# Interface mutations in a nanobody against ribosomal protein bS16

Target, small ribosomal subunit protein bS16 from Campylobacterales: MTVIRLTRMGRKKRPFYRLAVTDSRKRRDGGWIELIGHYNPMNEEKTLVVDNERLDYWLSTGAQMSDRVKKITGR

Starting nanobody, numbered sequentially: QWQLVESGGGLVQAGGSLRLSCTASGFTSPIYSMGWYRQTAGNEREWVAFIFISGNTTYADSVKGRFTISRDNAKNTVYLQMNSLKPEDTAVYYCAASTEDGDPLSWGQGTPVTVSS

Computed backbone of the complex, before any changes:
Amino acid sequence: MTVIRLTRMGRKKRPFYRLAVTDSRKRRDGGWIELIGHYNPMNEEKTLVVDNERLDYWLSTGAQMSDRVKKITGR
Amino acid sequence: QWQLVESGGGLVQAGGSLRLSCTASGFTSPIYSMGWYRQTAGNEREWVAFIFISGNTTYADSVKGRFTISRDNAKNTVYLQMNSLKPEDTAVYYCAASTEDGDPLSWGQGTPVTVSS
Repeated sequence: MTVIRLTRMGRKKRPFYRLAVTDSRKRRDGGWIELIGHYNPMNEEKTLVVDNERLDYWLSTGAQMSDRVKKITGR
Repeated sequence: QWQLVESGGGLVQAGGSLRLSCTASGFTSPIYSMGWYRQTAGNEREWVAFIFISGNTTYADSVKGRFTISRDNAKNTVYLQMNSLKPEDTAVYYCAASTEDGDPLSWGQGTPVTVSS
């Protein structure tokens, strides 16, 4: 089962996330199929950069979004 | 050690065009997207445009229809074609890269762009 989720970048305390397509049966760390964006919740503008065509493709295949991804993308 | 090298900045009159380029080298982790941020004095950097490994592009609303990001078939070089430039586009433009294993975005040194009215 394919899930679109945020994965934390690096070892630092500052949260910066990648928007990743993953298999839900695998561990969250390091187990991704495709990286399709990034998200920075720390700045006041909450910058979200997304490859929307790849997002649309994966959703069309039945991929599910995590709750946090639904919230930041508005889908 | 990795490098992001920007070029192409300069002074241009409003309505004019500039083409920025950025070449990445020395990265040990695959780059899955490259793009541009810009920063005006006293403000945070804002994203401008990104191109993904898929070839898809995304633009900030303020530059849609005026700026075009593209990638050379040679790896790790991206271009930002800036048309119909406005004085509010005046900023230092930073190349940025997102890697698969890295910390936050990698940044170049920046290339200044001034658009005179």

Every structure and outcome here expresses how a prediction model sees the interface, and none comes from an experiment.

## CDR2 and the surface around target Asp51

The starting nanobody is the first template. The first mutant changes its asparagine 56 to tyrosine, replacing a residue that hydrogen-bonds to target Asp51 and lies against Glu53. The predicted effect is negative. No reliable binding mode emerges, perhaps because a large ring cannot replace a compact amide beside these acidic residues.

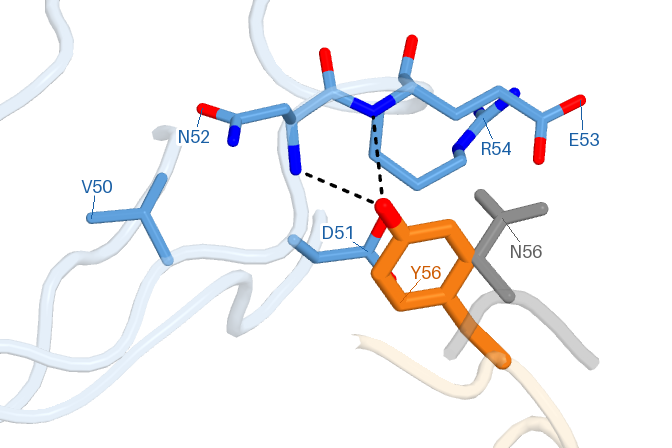
Asparagine 56 to tyrosine, with the old side chain gray, the new one orange and target Val50 through Arg54 blue. Each close-up shows one of several predicted models, with close polar atoms joined by dashes; the discussion ignores those that don't recur across predictions.

The next mutant combines serine 54 to tyrosine with aspartate 101 to tryptophan. Binder Ser54 hydrogen-bonds to target Asp51 and rests on Arg54, while Asp101 only grazes target Arg18. The pair is disfavored by the calculation. The binder's placement becomes uncertain, and either bulky residue could be responsible.

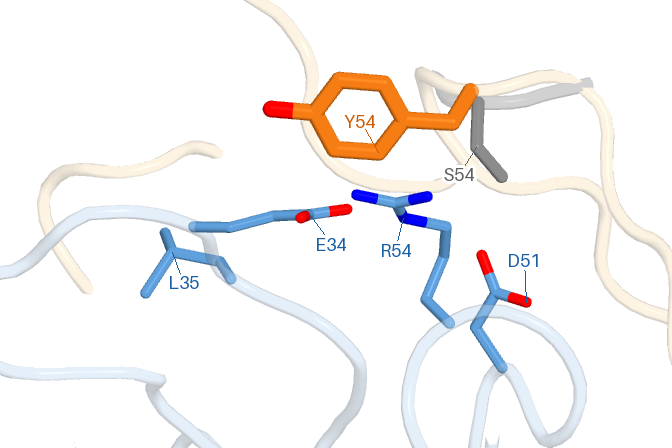
Serine 54 to tyrosine, overlaid on the template pose near target Leu35, Asp51 and Arg54.

Serine 54 to asparagine alters the same contacts with target Asp51 and Arg54. This is a predicted gain, and the mutant becomes the template. Asn54 keeps the Asp51 bond but leaves Arg54, and binder Tyr32 gains a hydrogen bond to the backbone of target Leu35. The benefit may therefore arise indirectly.

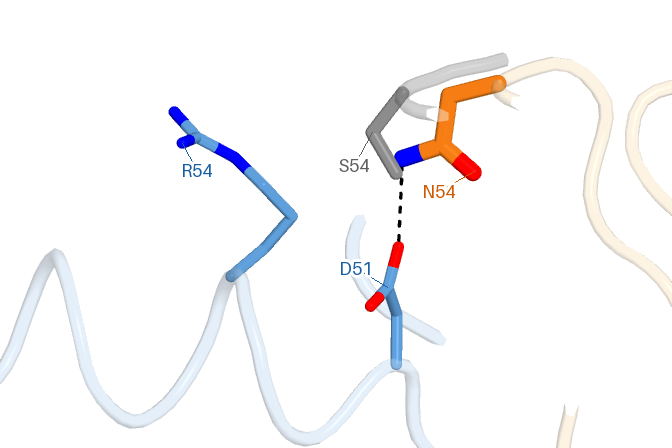
Serine 54 to asparagine, beside target Asp51 and Arg54.

Asparagine 56 to histidine, glutamate 100 to glycine and leucine 105 to phenylalanine are made together. In the template, Asn56 hydrogen-bonds to target Asp51 and Glu53, the Glu100 backbone bonds to target Arg18, and Leu105 contacts target Phe16 and His38. A large predicted loss follows. Without a dependable model of the complex, it cannot be traced to one mutation.

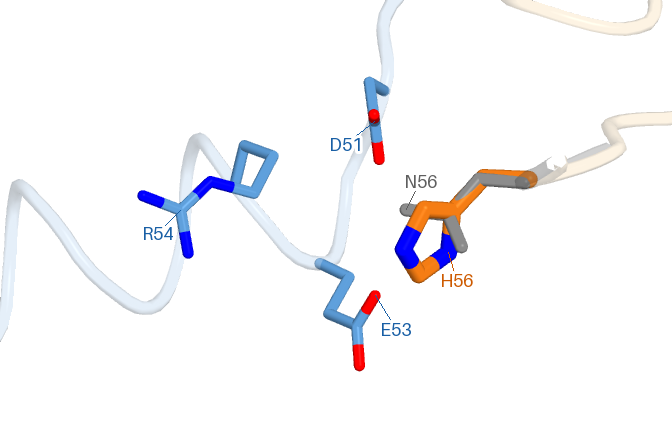
Asparagine 56 to histidine, overlaid on the template pose near target Asp51, Glu53 and Arg54.

## The target strands and neighboring loops

Serine 33 to glutamate is combined with serine 98 to leucine and proline 104 to glycine. Ser33 hydrogen-bonds to target His38, Ser98 just reaches target Phe16 and His38, and Pro104 has no consistent partner. The predicted effect is strongly positive, and all three mutations enter the template.

Glu33 retains the His38 bond and adds contact with target Gly37. Leu98 lies across target Phe16, Arg18 and His38, and Gly104 brushes Phe16. Binder Tyr37, Thr58 and Thr99 gain hydrogen bonds, while Tyr32 loses its bonds to the target backbone. Leucine plausibly covers a surface that serine is too small to bury, although its contribution is not isolated.

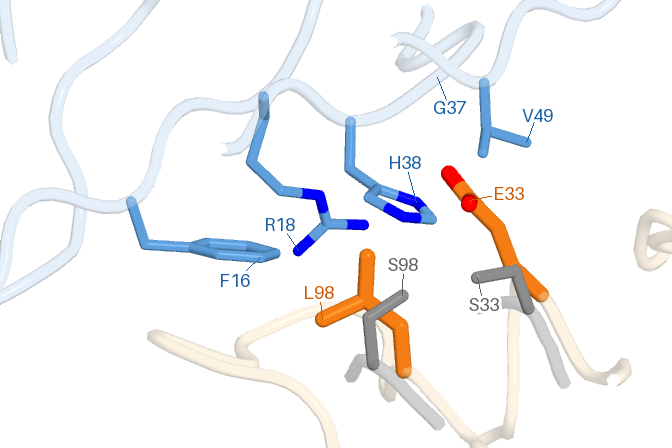
Serine 33 to glutamate and serine 98 to leucine, with target Phe16, Arg18, Gly37 and His38.

Phenylalanine 52 to serine is paired with leucine 105 to tryptophan. Phe52 sits against target Val50 and Asp51, and Leu105 against target Phe16 and His38. The calculation strongly disfavors this mutant and finds no convincing placement for it. Lost packing at position 52, crowding at 105, or both could be the cause.

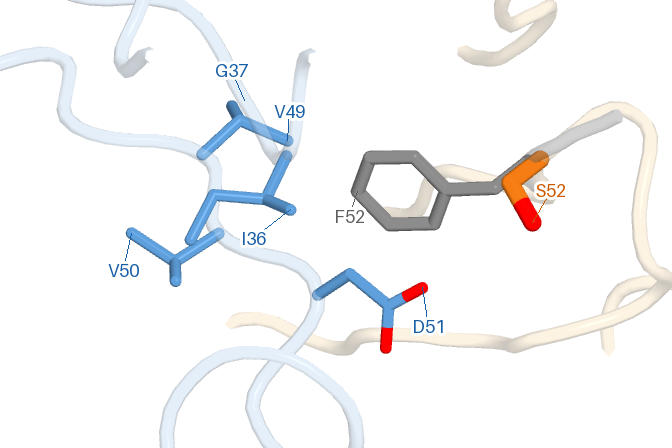
Phenylalanine 52 to serine, overlaid on the template pose near target Val49, Val50 and Asp51.

Another mutant carries asparagine 56 to tyrosine, aspartate 103 to tryptophan and leucine 105 to serine. Asn56 engages target Asp51 and Glu53, Asp103 touches target Met9, and Leu105 covers target Phe16 and His38. The predicted loss is large, and the binding mode is unresolved. Tyr56 is already disfavored alone, and removing the nonpolar leucine may add to the cost.

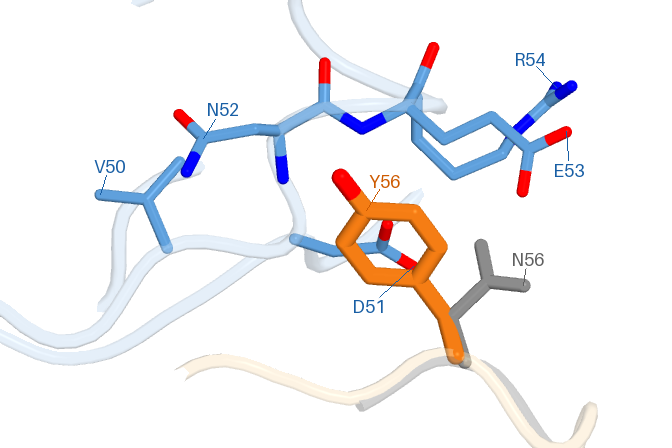
Asparagine 56 to tyrosine, overlaid on the template pose near target Val50 through Arg54.

Asparagine 54 to serine, a reversion, accompanies aspartate 103 to glutamate. Asn54 bonds to target Asp51, and Asp103 rests on target Met9. The combination is favored by the calculation and becomes the template.

Ser54 keeps the Asp51 bond and recovers contact with target Arg54, while Glu103 only skims target Met9, Gly10 and Phe16. In the framework, binder Glu44 now bonds to the backbone of target Glu44, and the Trp47 backbone to target Glu45. Phe52 gains contact with target Val49, and Thr58 loses its bond to target Val50. Since asparagine is preferred at position 54 in the starting design, the gain may reflect Glu103 or the changed surroundings.

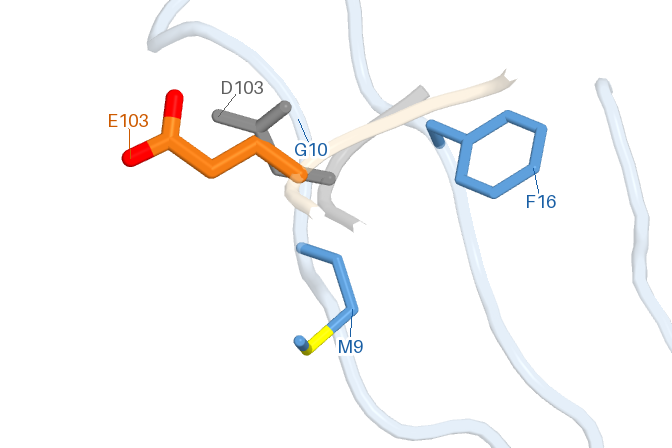
Aspartate 103 to glutamate, near target Met9, Gly10 and Phe16.

## Side chains around target Gly37, His38 and Arg18

Tyrosine 32 to leucine is made with phenylalanine 52 to tyrosine. Binder Tyr32 contacts target Trp32 and Leu35, and Phe52 spans target Val49 through Asp51. The predicted effect is strongly negative. The binder docks differently, with Leu32 faintly touching target Met9 and Gly10, and Tyr52 hydrogen-bonding to target His38 and the Gly37 backbone. These bonds apparently do not compensate for the original aromatic packing.

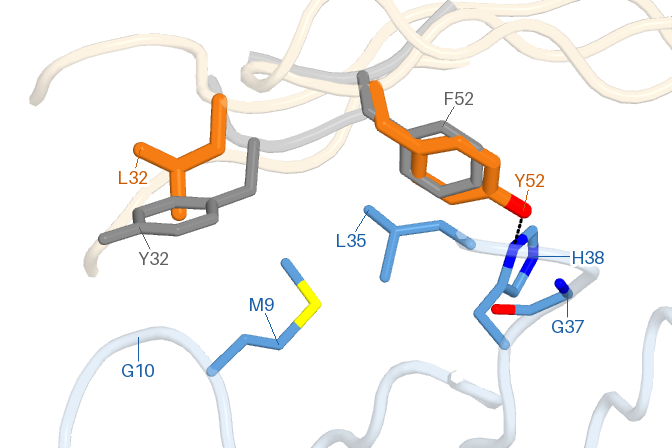
Phenylalanine 52 to tyrosine and tyrosine 32 to leucine, with the template overlaid on the mutant pose near target Met9, Gly10, Gly37 and His38.

Glutamate 33 to histidine, phenylalanine 50 to leucine and serine 54 to glycine come next. Glu33 bonds to target Gly37 and His38, Phe50 contacts target His38 and Val49, and Ser54 meets target Asp51 and Arg54. The result is a large predicted loss. His33 lacks the Gly37 backbone bond, Leu50 reaches only Val49, and Gly54 has no stable contact. Some framework contacts also disappear, so several defects may accumulate.

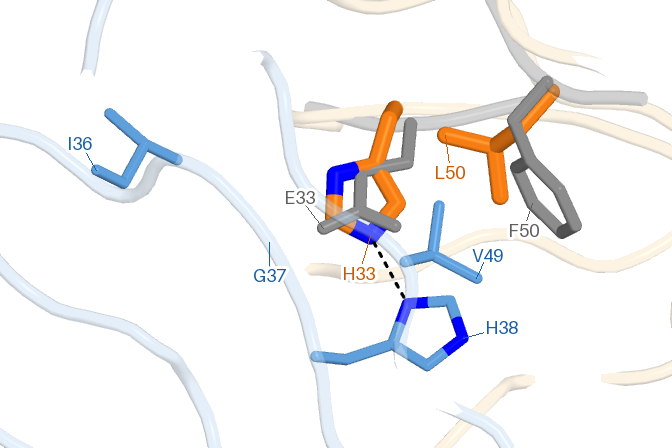
Glutamate 33 to histidine and phenylalanine 50 to leucine, with target Gly37, His38 and Val49.

Phenylalanine 50 to tyrosine adds a hydroxyl to the ring that lies on target His38 and Val49. It is strongly disfavored by the calculation. Tyr50 keeps both partners, although binder Glu33 no longer packs against His38. The contacts do not explain so large an effect, but the hydroxyl may be poorly accommodated.

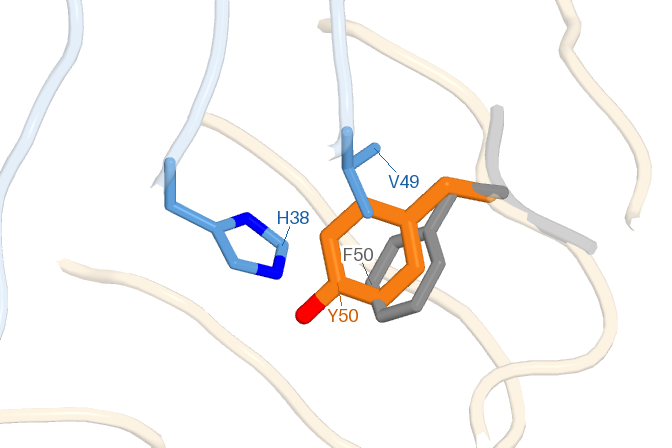
Phenylalanine 50 to tyrosine, beside target His38 and Val49.

Threonine 99 to aspartate is coupled with glutamate 103 to aspartate. The Thr99 backbone bonds to target Arg18, and Glu103 lightly touches target Met9, Gly10 and Phe16. The predicted effect is neutral, and the template is retained. Asp103 forms a main-chain bond with the Gly10 backbone, and Asp99 preserves the Arg18 bond, presumably because that bond does not involve its side chain.

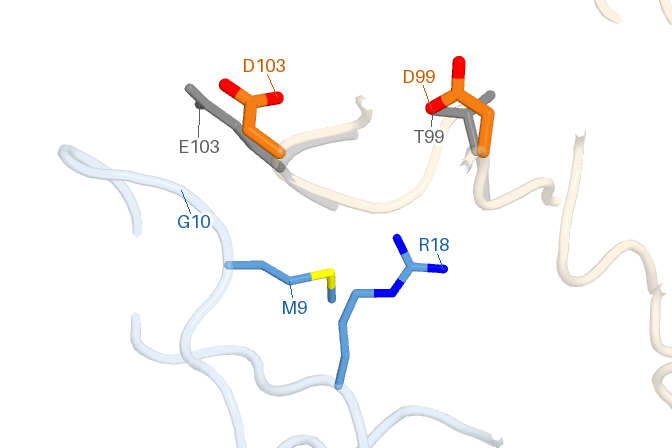
Glutamate 103 to aspartate and threonine 99 to aspartate, with target Met9, Gly10 and Arg18.

Serine 54 to asparagine returns alongside leucine 98 to tryptophan. Ser54 contacts target Asp51 and Arg54, and Leu98 covers target Phe16, Arg18 and His38. Together they give a large predicted loss. Asn54 still bonds to Asp51, but Trp98 trades Phe16 and His38 for target Met9 and Leu35. Because earlier templates tolerate Asn54, the oversized indole is the likelier cause.

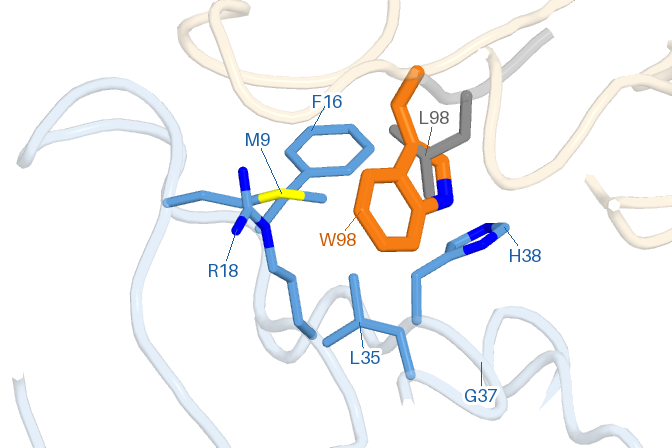
Leucine 98 to tryptophan, among target Met9, Phe16, Arg18, Leu35 and His38.

## CDR2 along target Val49 to Glu53

Asparagine 56 to isoleucine replaces the amide that bonds to target Asp51 and touches Glu53. The predicted effect is strongly negative, with no trustworthy docking geometry. Isoleucine is similar in size but has no side-chain hydrogen bond donor, suggesting that polarity matters here as well as shape.

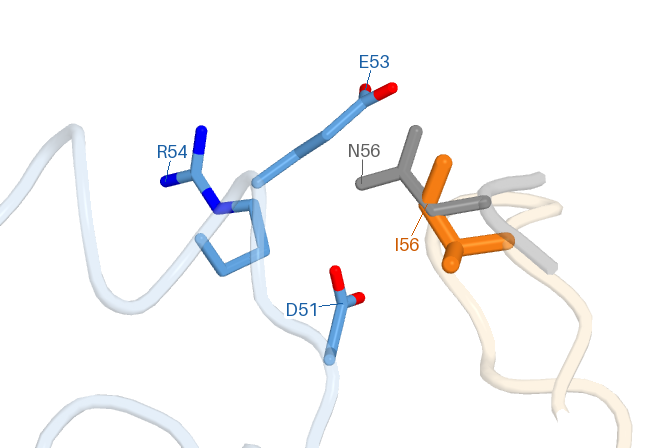
Asparagine 56 to isoleucine, near target Asp51, Glu53 and Arg54.

Phenylalanine 50 to serine exchanges the ring against target His38 and Val49 for a small polar group. The prediction is essentially unchanged, and the template stays. Ser50 scarcely reaches Val49, and binder Glu33 loses its packing and its bond to target Gly37. The contacts do not explain this tolerance, but the site may accept empty space more readily than added bulk.

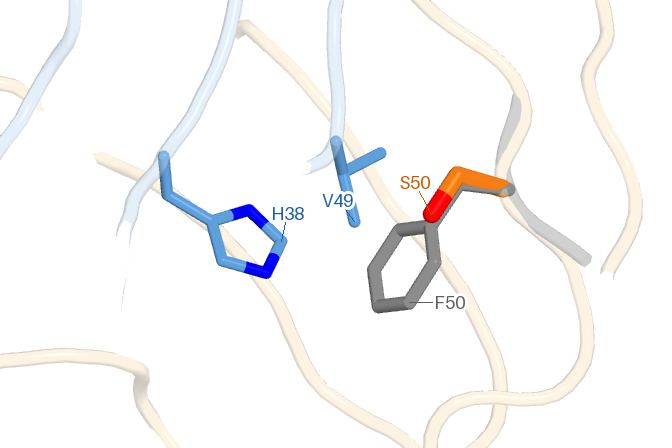
Phenylalanine 50 to serine, beside target His38 and Val49.

Threonine 58 to arginine lengthens a residue in marginal contact with target Val49, Val50 and Asn52. The calculation shows no clear preference, so the mutation is not carried forward. Arg58 leans on Asn52 while binder Thr99 loses its backbone bond to target Arg18, changes that may offset each other.

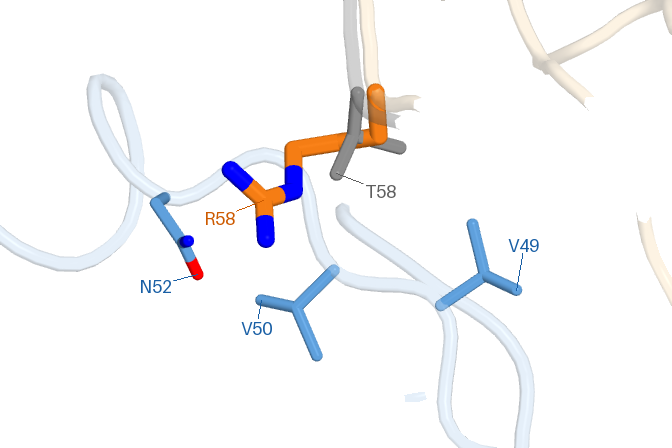
Threonine 58 to arginine, near target Val49, Val50 and Asn52.

## The whole interface

The best design in the series is the last template: QWQLVESGGGLVQAGGSLRLSCTASGFTSPIYEMGWYRQTAGNEREWVAFIFISGNTTYADSVKGRFTISRDNAKNTVYLQMNSLKPEDTAVYYCAALTEDGEGLSWGQGTPVTVSS

It shows a large predicted gain over the start, from which it differs by serine 33 to glutamate, serine 98 to leucine, aspartate 103 to glutamate and proline 104 to glycine.

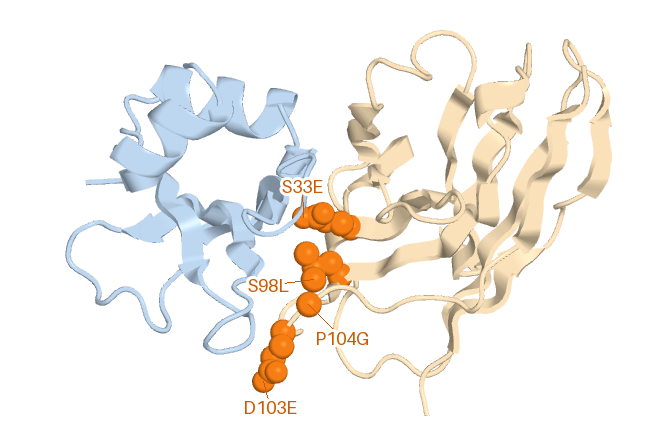
The final complex, with the target pale blue, the binder pale orange and side chains that differ from the start as orange spheres.

The predictions favor a binder that covers the target's strands with nonpolar side chains of suitable size. Leucines at 98 and 105 cover target Phe16 and His38, Tyr32 meets target Trp32 and Leu35, and Trp47 and Phe52 share target Val49. Glu33 and Tyr37 add hydrogen bonds to target His38, and the backbone at 99 and 100 holds target Arg18. The gain from Glu33, Leu98 and Gly104 is established only for the group.

Facing target Asp51, the calculation prefers compact hydrogen bond donors: asparagine at 56, and serine or asparagine at 54, depending on context. It tolerates serine at 50, arginine at 58 and aspartates at 99 and 103 together. It disfavors tyrosine or isoleucine at 56 and tyrosine at 50. On the weaker evidence of combined mutations, it also disfavors replacing Phe52 or placing aromatic residues at 54, 98 or 105.